The target was a VRR-NUC domain protein from Bacteroidota.

Target sequence: MSEIQLQSKCFQWLWNNYPQTRRKFFHVPNGGSRNAVEGMQLKASGVVAGIPDCVLIHMGNAYGFEMKTQSGKVSPEQQKVHKVWQDDGTPVYIIRSFEEFQFEIFTIIGEPKKEVAA

Starting minibinder: MKLRPLTRSERRTLRRILRFSPAQRRRLERLMGRPPREEYAAFERAERRYGIRSERETLALFALYRQSYHLTPSVEEGAEFVARRYRRALRE

Computed backbone of the complex, before any changes:
């Protein structure tokens, strides 16, 4: 499963099973390949290398999620950001499977909610 | 690695796991799967060293470990670090 496939599966599952997280869980775009000019413009506008792929806002706290393949490595830039966030009290999780994501959501939020028809 | 107090979010996660029902614990265990043998052994050693004896506490330590494992040099150091943080939190 590719990183984007994993990310999409996690997002869809969370949207469907935890409706209270809608608009609170989101992907942080970090772009693909860039030429030198485009890269300079993005940095000037505030793009930071190593920001987690997704963020959950829950009960006044932020939770970072870095999606990786089973063999994917956490880059030095990611490690720097993750440490800065964690030192500030904001956890960042490395997610290598759908089950790992479910594990973290269950510990952070608890039981899923289902929408009830009006 | 310097030992810091648990954050507010870490404390909330800890309290949630420690209050899980048997059914919730079984669900968490299914989602955890079978940890690699090295992780299991490292946690067993750390738990013995710090007098941690319950299944609920083991699940909480693993959850705390998952928050920081990629920032520790090894599984052994990660398990040791979270066990120490947990024991300090109990004293506070």
């Amino acid at each position: 499963m590719s990183e984007i496939q994993l990310q999409s599966k996690c997002f869809q599952w969370l949207w469907n099973n935890y409706p209270q997280t809608r608009r609170k869980f989101f992907h942080v775009p970090n772009g693909g390949s860039r030429n030198a000019v485009e890269g300079m413009q993005l940095k000037a506008s505030g793009v930071v290398a190593g920001i987690p792929d997704c963020v959950l806002i829950h009960m006044g706290n932020a939770y970072g999620f870095e999606m990786k393949t089973q063999s994917g490595k956490v880059s030095p830039e990611q490690q720097k950001v993750h440490k800065v966030w964690q030192d500030d009290g904001t956890p960042v999780y490395i997610i290598r499977s759908f089950e790992e994501f479910q594990f973290e959501i269950f510990t952070i939020i608890g039981e899923p909610k289902k929408e009830v028809a009006a | 690695m310097k030992l810091r107090p648990l954050t507010r979010s870490e404390r909330r996660t800890l309290r949630r796991i420690l209050r899980f029902s048997p059914a919730q614990r079984r669900r968490l265990e299914r989602l955890m799967g079978r940890p690699p043998r090295e992780e299991y052994a490292a946690f067993e050693r750390a738990e013995r060293r710090y007098g941690i004896r319950s299944e609920r506490e083991t699940l909480a330590l693993f959850a705390l470990y998952r928050q920081s494992y990629h920032l520790t040099p090894s599984v052994e150091e990660g398990a040791e670090f979270v066990a120490r943080r947990y024991r300090r939190a109990l004293r506070e």

All structures and binding outcomes here were predicted by computation, and none was measured in an experiment.

The first step, R66H/Q67L in the binder's fourth helix, greatly reduced predicted binding. Binder R66 had only grazed target Y93, E100, F103 and E104. Binder Q67 had rested against target P91 and Y93, with a hydrogen bond to Y93 and another from its backbone to target Q86. The variant could not be placed reliably on the target, and the effects of the two edits could not be separated. The starting design remained the current lead.

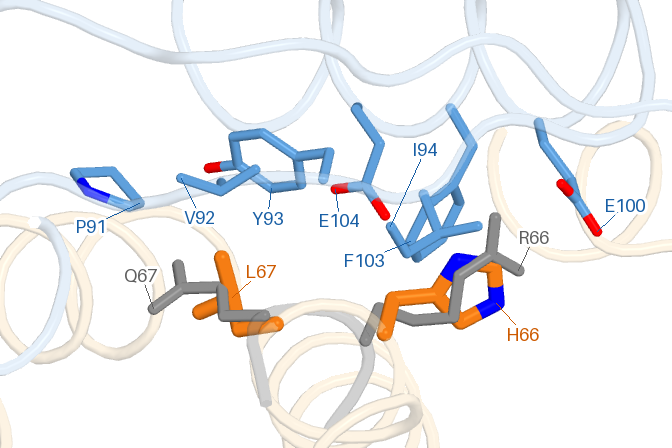
R66H/Q67L near target P91, Y93, E100 and E104, with old side chains in gray, new ones in orange and target residues in blue. Here and below, any dashes link polar atoms that lie close in one sampled model; the text follows the consensus of the predictions, so the two can differ.

R12Y, in the binder's first helix, was predicted to impair binding severely. The arginine had made only glancing contact with target H58, M59, N61 and Y63, yet with tyrosine no dependable binding arrangement emerged. A rigid aromatic ring may have been hard to accommodate at this edge of the interface.

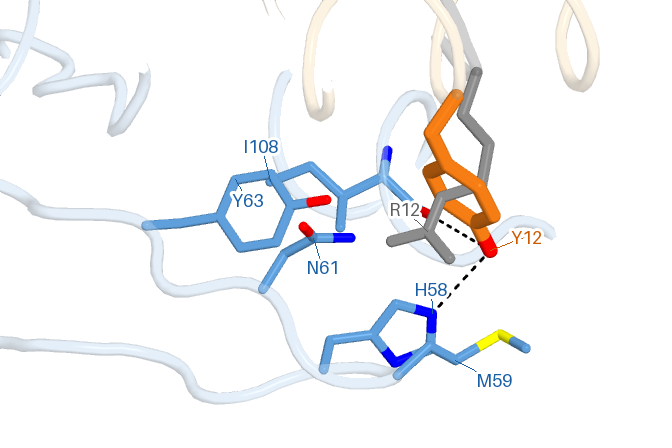
R12Y beside target H58, M59, N61 and Y63.

The next step combined R27A/Q67R/H70D, and predicted binding was sharply reduced. Binder R27, in the second helix, had lain against target F106 and formed a salt bridge with E111. In the fourth helix, binder Q67 had met target P91 and Y93, while binder H70 had touched target I94 and hydrogen-bonded to H82. Alanine cannot form a salt bridge and aspartate has no ring to pack with, but the variant's placement was uncertain and no single edit could be blamed.

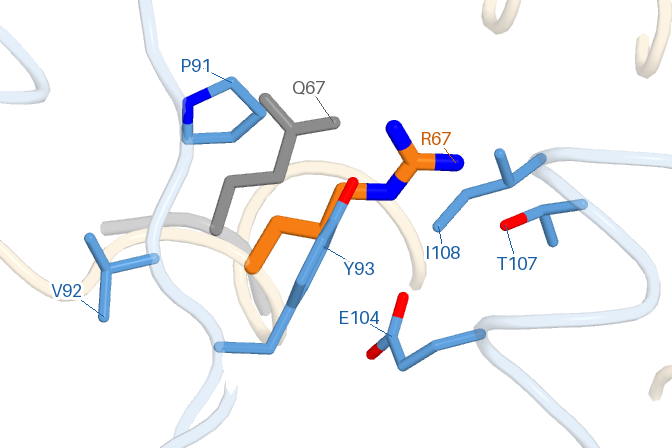
Q67R near target P91, V92 and Y93, with the variant laid onto the earlier design's pose.

L31Q, in the binder's second helix, was predicted to destabilize the complex greatly. The leucine had packed against target Q102 and F103. The variant gave no trustworthy structure to inspect, but a polar amide was probably a poor substitute for a hydrocarbon side chain beside a phenylalanine ring.

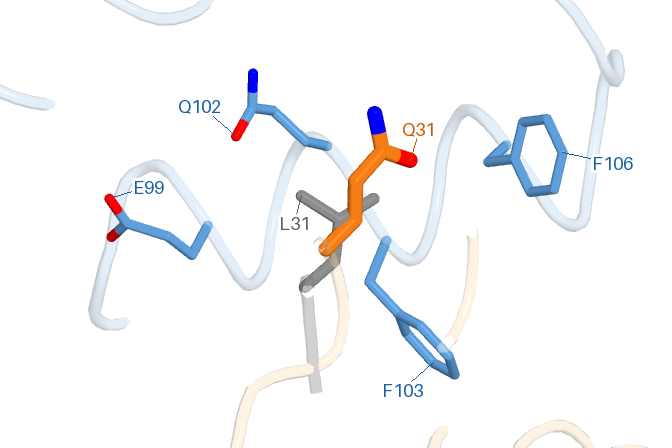
L31Q with target E99, Q102, F103 and F106.

With R12A, predicted binding was improved. The binder's arginine had brushed target H58, M59, N61 and Y63, whereas alanine made no lasting contact. No new interaction at this position explained the gain. Taken with the tyrosine result, it suggested that a large side chain here cost more than it contributed. This variant became the current lead.

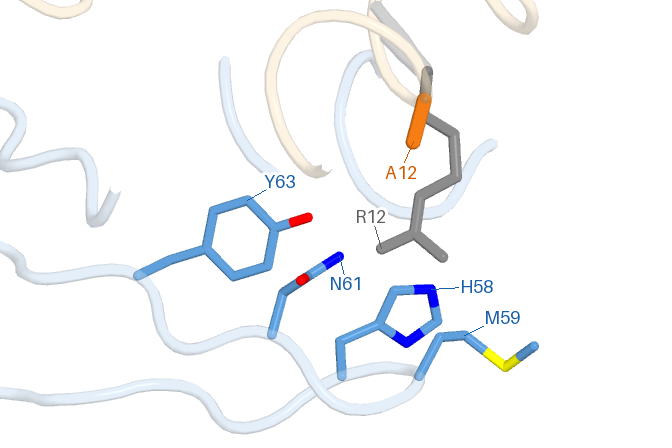
R12A beside target H58, M59, N61 and Y63.

I17V/E47M/E80R came next and was predicted to improve binding. In the binder's first helix, V17 touched target T107 just as isoleucine had. Binder positions 47 and 80, in the third and fifth helices, had no persistent target contact before or after. Elsewhere, new packing appeared between binder P36 and target E100, binder A63 and target T107, and binder H70 and target V92. The binder may have settled a little differently, though the responsible edit was not isolated. All three were carried forward.

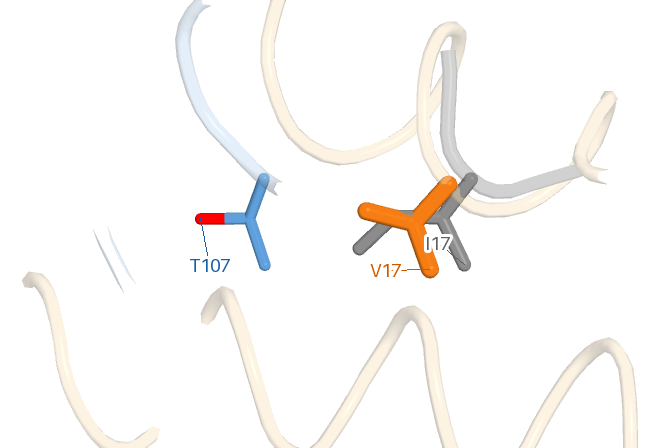
I17V next to target T107.

R27W/L71F reduced predicted binding relative to the new lead. Binder W27 still lay against target F106 but could not keep the salt bridge to E111. In the fourth helix, binder L71 had contacted target Q79, whereas phenylalanine met H82 and Q86, and binder H70 lost its contact with target V92. Either the missing charge pair or the altered packing could have been responsible, and the edits were dropped.

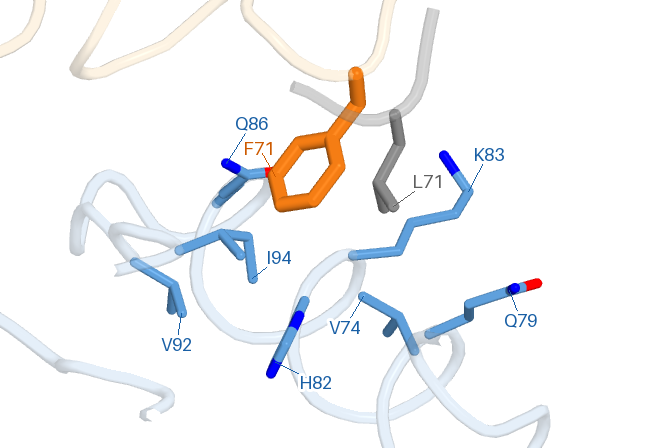
L71F among target Q79, H82, Q86 and V92.

L28A, in the binder's second helix, left predicted binding essentially unchanged. Leucine had contacted target F103, F106 and T107, and alanine retained both phenylalanines. Binder L59 also came to rest on target F103, perhaps compensating for the smaller side chain. A residue with many neighbors thus need not be indispensable. The current lead kept its leucine.

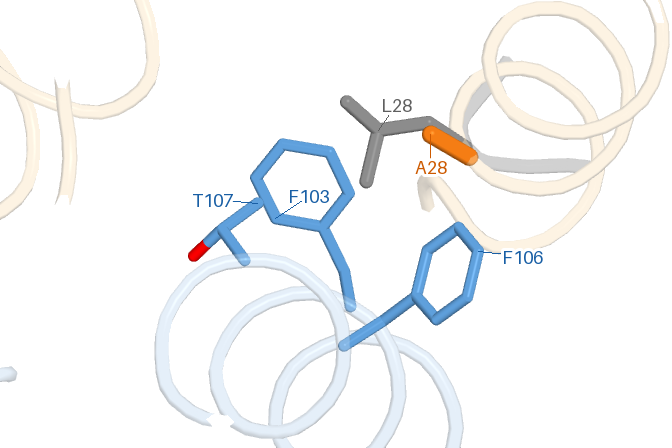
L28A facing target F103, F106 and T107.

The step S9T/R27N/L31V was predicted to impair binding. In the first helix, binder T9 kept serine's contacts with target Y63 and P91 but lost N61. Binder N27 exchanged the salt bridge to target E111 for a hydrogen bond and no longer reached F106. Binder V31 retained target Q102 and F103 and added F106. However, binder F20 and Q24 both lost contact with target F106, and Q24 lost its hydrogen bond to target E111. A looser hold around F106 and E111 was a plausible cause, and the lead stood.

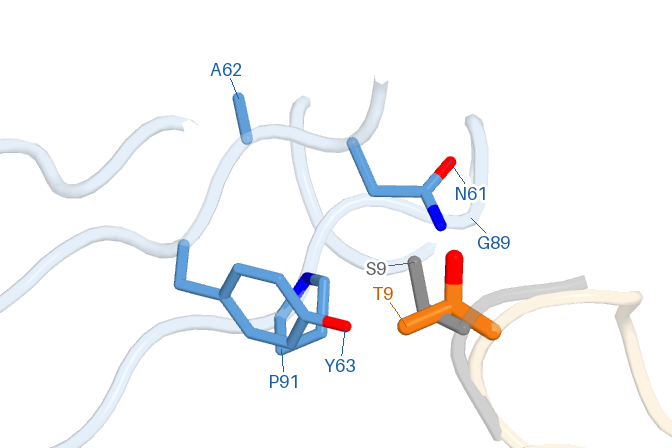
S9T near target N61, Y63 and P91.

Y40F/Q67R was predicted to stabilize the complex. Binder position 40, in the third helix, made no sustained target contact with either ring. Binder R67 preserved the packing against target P91 and Y93 and the bond from its own backbone to target Q86, but traded the hydrogen bond with Y93 for one to the backbone of target G89. Binder R16 gained contact with target T107, while binder S9 lost target P91. Arginine's reach to the target loop may have helped, although Y40F could also have contributed. Both edits entered the current lead, showing that an edit from a rejected combination, as Q67R was, can fare differently in other company.

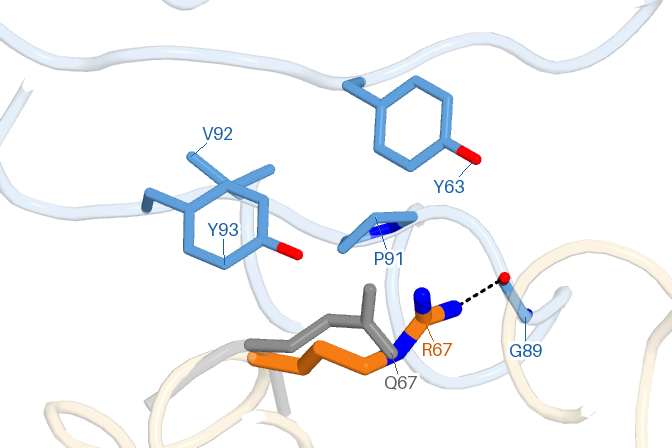
Q67R with target G89, P91 and Y93.

With V17I/S54G/E57R, predicted binding was reduced. The binder's restored isoleucine touched target T107 as valine had, and neither loop position 54 nor fourth-helix position 57 engaged the target before or after. Binder R67 switched its hydrogen bond from the backbone of target G89 to Y93, and the backbone of binder K2 gained one to target D87. The contacts at the edited sites did not explain the loss, and the edits were discarded.

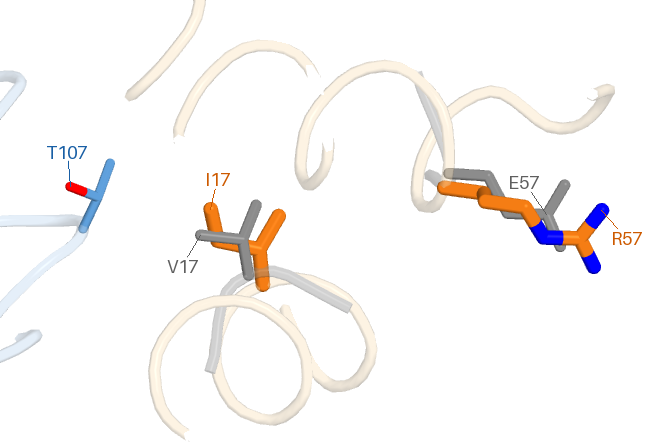
V17I and E57R, shown with target T107.

R16Y/R66T/H70N was predicted to destabilize the complex severely. In the current lead, binder R16 lay along target T107 through G110 and hydrogen-bonded to the backbone of I108 and I109. Arginine suits such a helix end, where carbonyl groups are exposed. Binder R66 by now formed salt bridges with target E100 and E104, and binder H70 engaged target H82 and I94. The variant had no credible bound position, possibly because all these polar interactions were disturbed together.

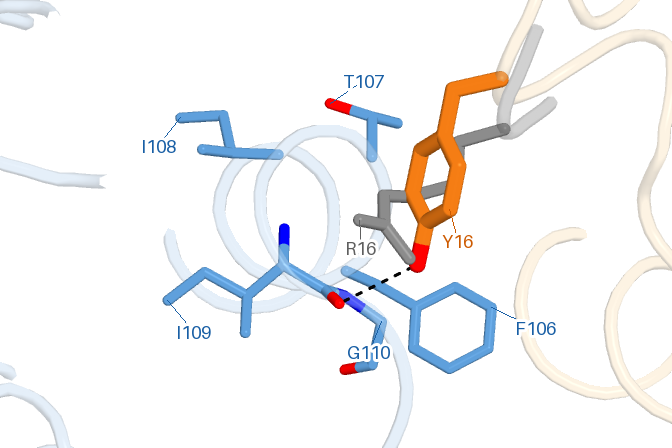
R16Y beside target T107, I108, I109 and G110.

After F20V/R66Y/L71Q, predicted binding was greatly reduced. Binder F20, in a loop, had leaned on target F106, and binder L71 on target K83 and Q86. Tyrosine at binder position 66 lacked the charge that had paired with target E100 and E104. That was one plausible cost, but the modelled complex was too uncertain to reveal the new contacts.

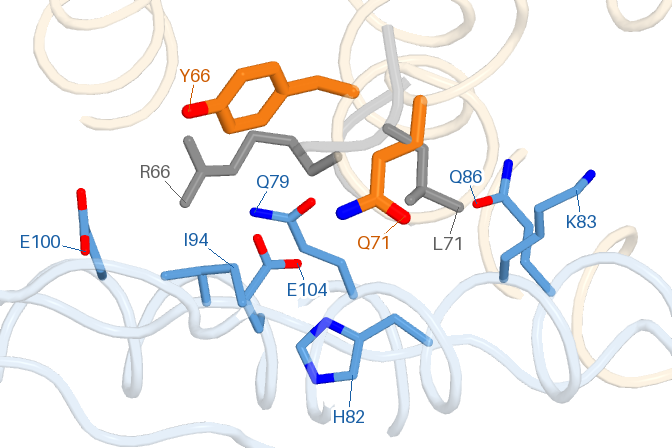
R66Y and L71Q with target K83, Q86, E100 and E104.

The following step, R16V/Q24F/L31K, was predicted to impair binding heavily. Valine's side chain could not replace the bonds from binder R16 to the target backbone, nor could phenylalanine replace the bond from binder Q24 to target E111. Lysine introduced a charge where binder L31 had met target Q102 and F103. These remained chemical inferences, since the variant could not be positioned with confidence.

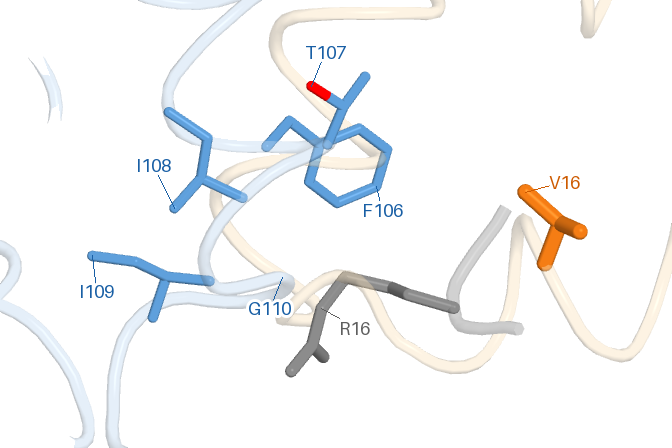
R16V near target T107 through G110, with the variant superimposed on the earlier design's pose.

F20L/L28F sharply reduced predicted binding. Both binder positions kept their partners, with L20 against target F106 and F28 against target F103, F106 and T107. Binder Q24 and R27, however, lost their packing against target F106, while binder R4 gained contact with target D87. The ring at position 28 may have displaced the second helix, though a cost from F20L could not be excluded.

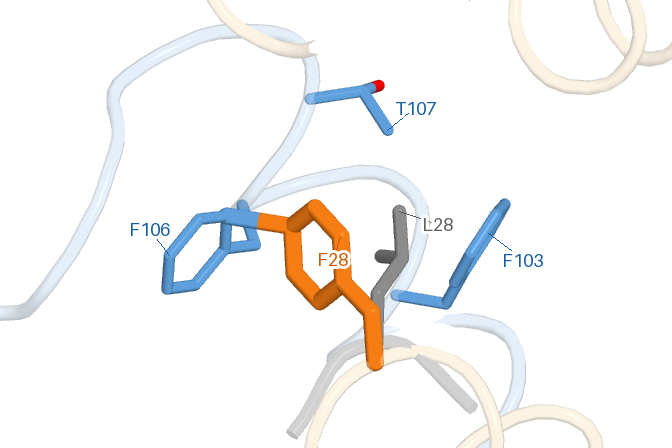
L28F facing target F103, F106 and T107.

T13Y, in the binder's first helix, was predicted to destabilize the complex greatly. Threonine had only skimmed target T107 and I108, whereas tyrosine packed against T107 and hydrogen-bonded to it. Binder F20 also reached target T107, and binder R16 traded packing on that residue for a bond to its backbone. Meanwhile, binder S9 lost target N61 and Y63. The ring may have made its local gains by levering the start of the helix away.

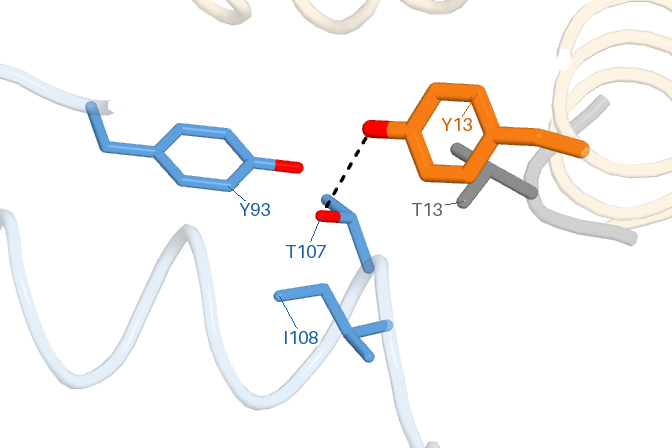
T13Y with target Y93, T107 and I108.

With A63I, in the binder's fourth helix, predicted binding was strongly reduced. Alanine had sat against target T107, while isoleucine met F103 instead. Binder F62 and R66 both lost contact with target F103, and R66 lost its salt bridge to target E100. Binder R67 gained a salt bridge to target E104 and a hydrogen bond to T107. The branched side chain probably forced a closely fitted helix to shift.

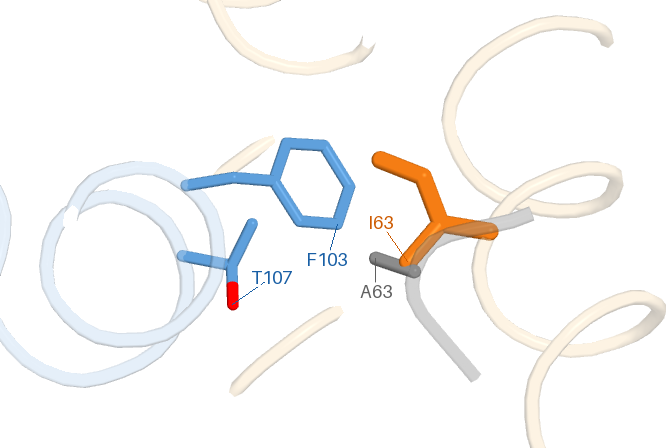
A63I near target F103 and T107.

L28W was predicted to impair binding. The binder's tryptophan kept leucine's contacts with target F103 and F106 and replaced packing on T107 with a hydrogen bond. Binder L31 gained target F106, but binder V17 and A63 both lost target T107, and binder Q24 lost its bond to target E111. Since alanine had been tolerated here, the position seemed to accept a smaller side chain more readily than a bulky aromatic one.

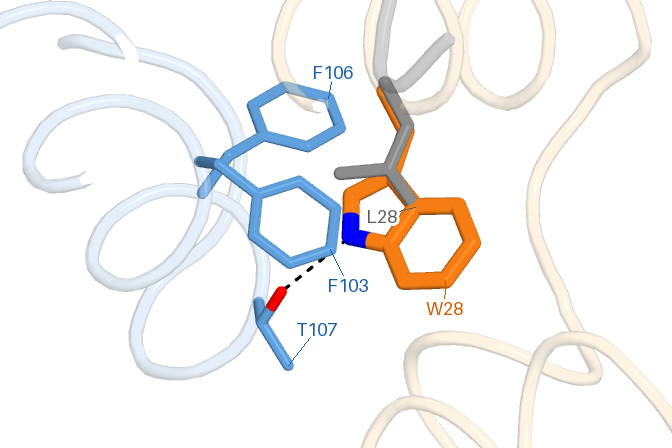
L28W facing target F103, F106 and T107.

The best design overall was the lead carrying R12A/I17V/Y40F/E47M/Q67R/E80R. Its predicted binding was greatly improved over the start, and its interface was modelled with confidence.

Final sequence: MKLRPLTRSERATLRRVLRFSPAQRRRLERLMGRPPREEFAAFERAMRRYGIRSERETLALFALYRRSYHLTPSVEEGARFVARRYRRALRE

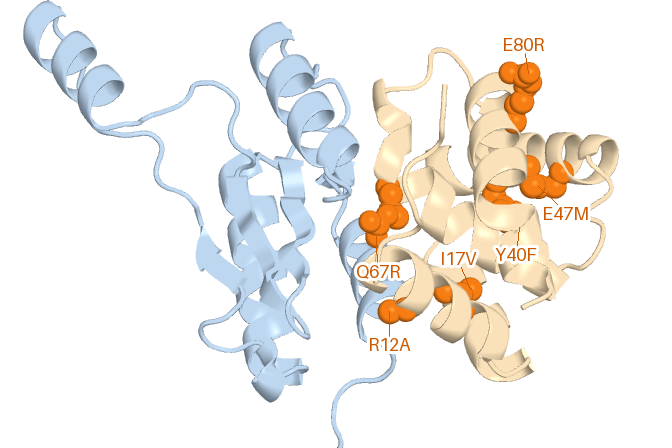
The whole final complex, with the target in pale blue, the binder in pale orange and side chains that differ from the start as orange spheres.

Against this target, the predictions favored a binder that covered target F103, F106 and T107 with nonpolar side chains, supplied here by V17, F20, L28, L31, M32, F62 and A63. Arginines ringed that patch: binder R16 bonded to the backbone of target I108 and I109, binder R27 joined Q24 in holding target E111, and binder R66 paired with target E100 and E104. Further along, binder R67 reached target G89, P91 and Y93, binder H70 met target H82 and I94, binder L71 met target K83 and Q86, and the small binder S9 fitted against target N61 and Y63. Most of these positions were edited only in combination or not at all, so their individual preferences remained tentative.

The single edits gave the clearest guidance. The predictions favored alanine at binder positions 12 and 63 and leucine over polar glutamine at 31, and they accepted either leucine or alanine at 28. They disfavored large aromatic rings at 12, 13 and 28 and added bulk at 63. A new contact from a larger side chain was no sign of improved predicted binding when neighboring residues lost theirs.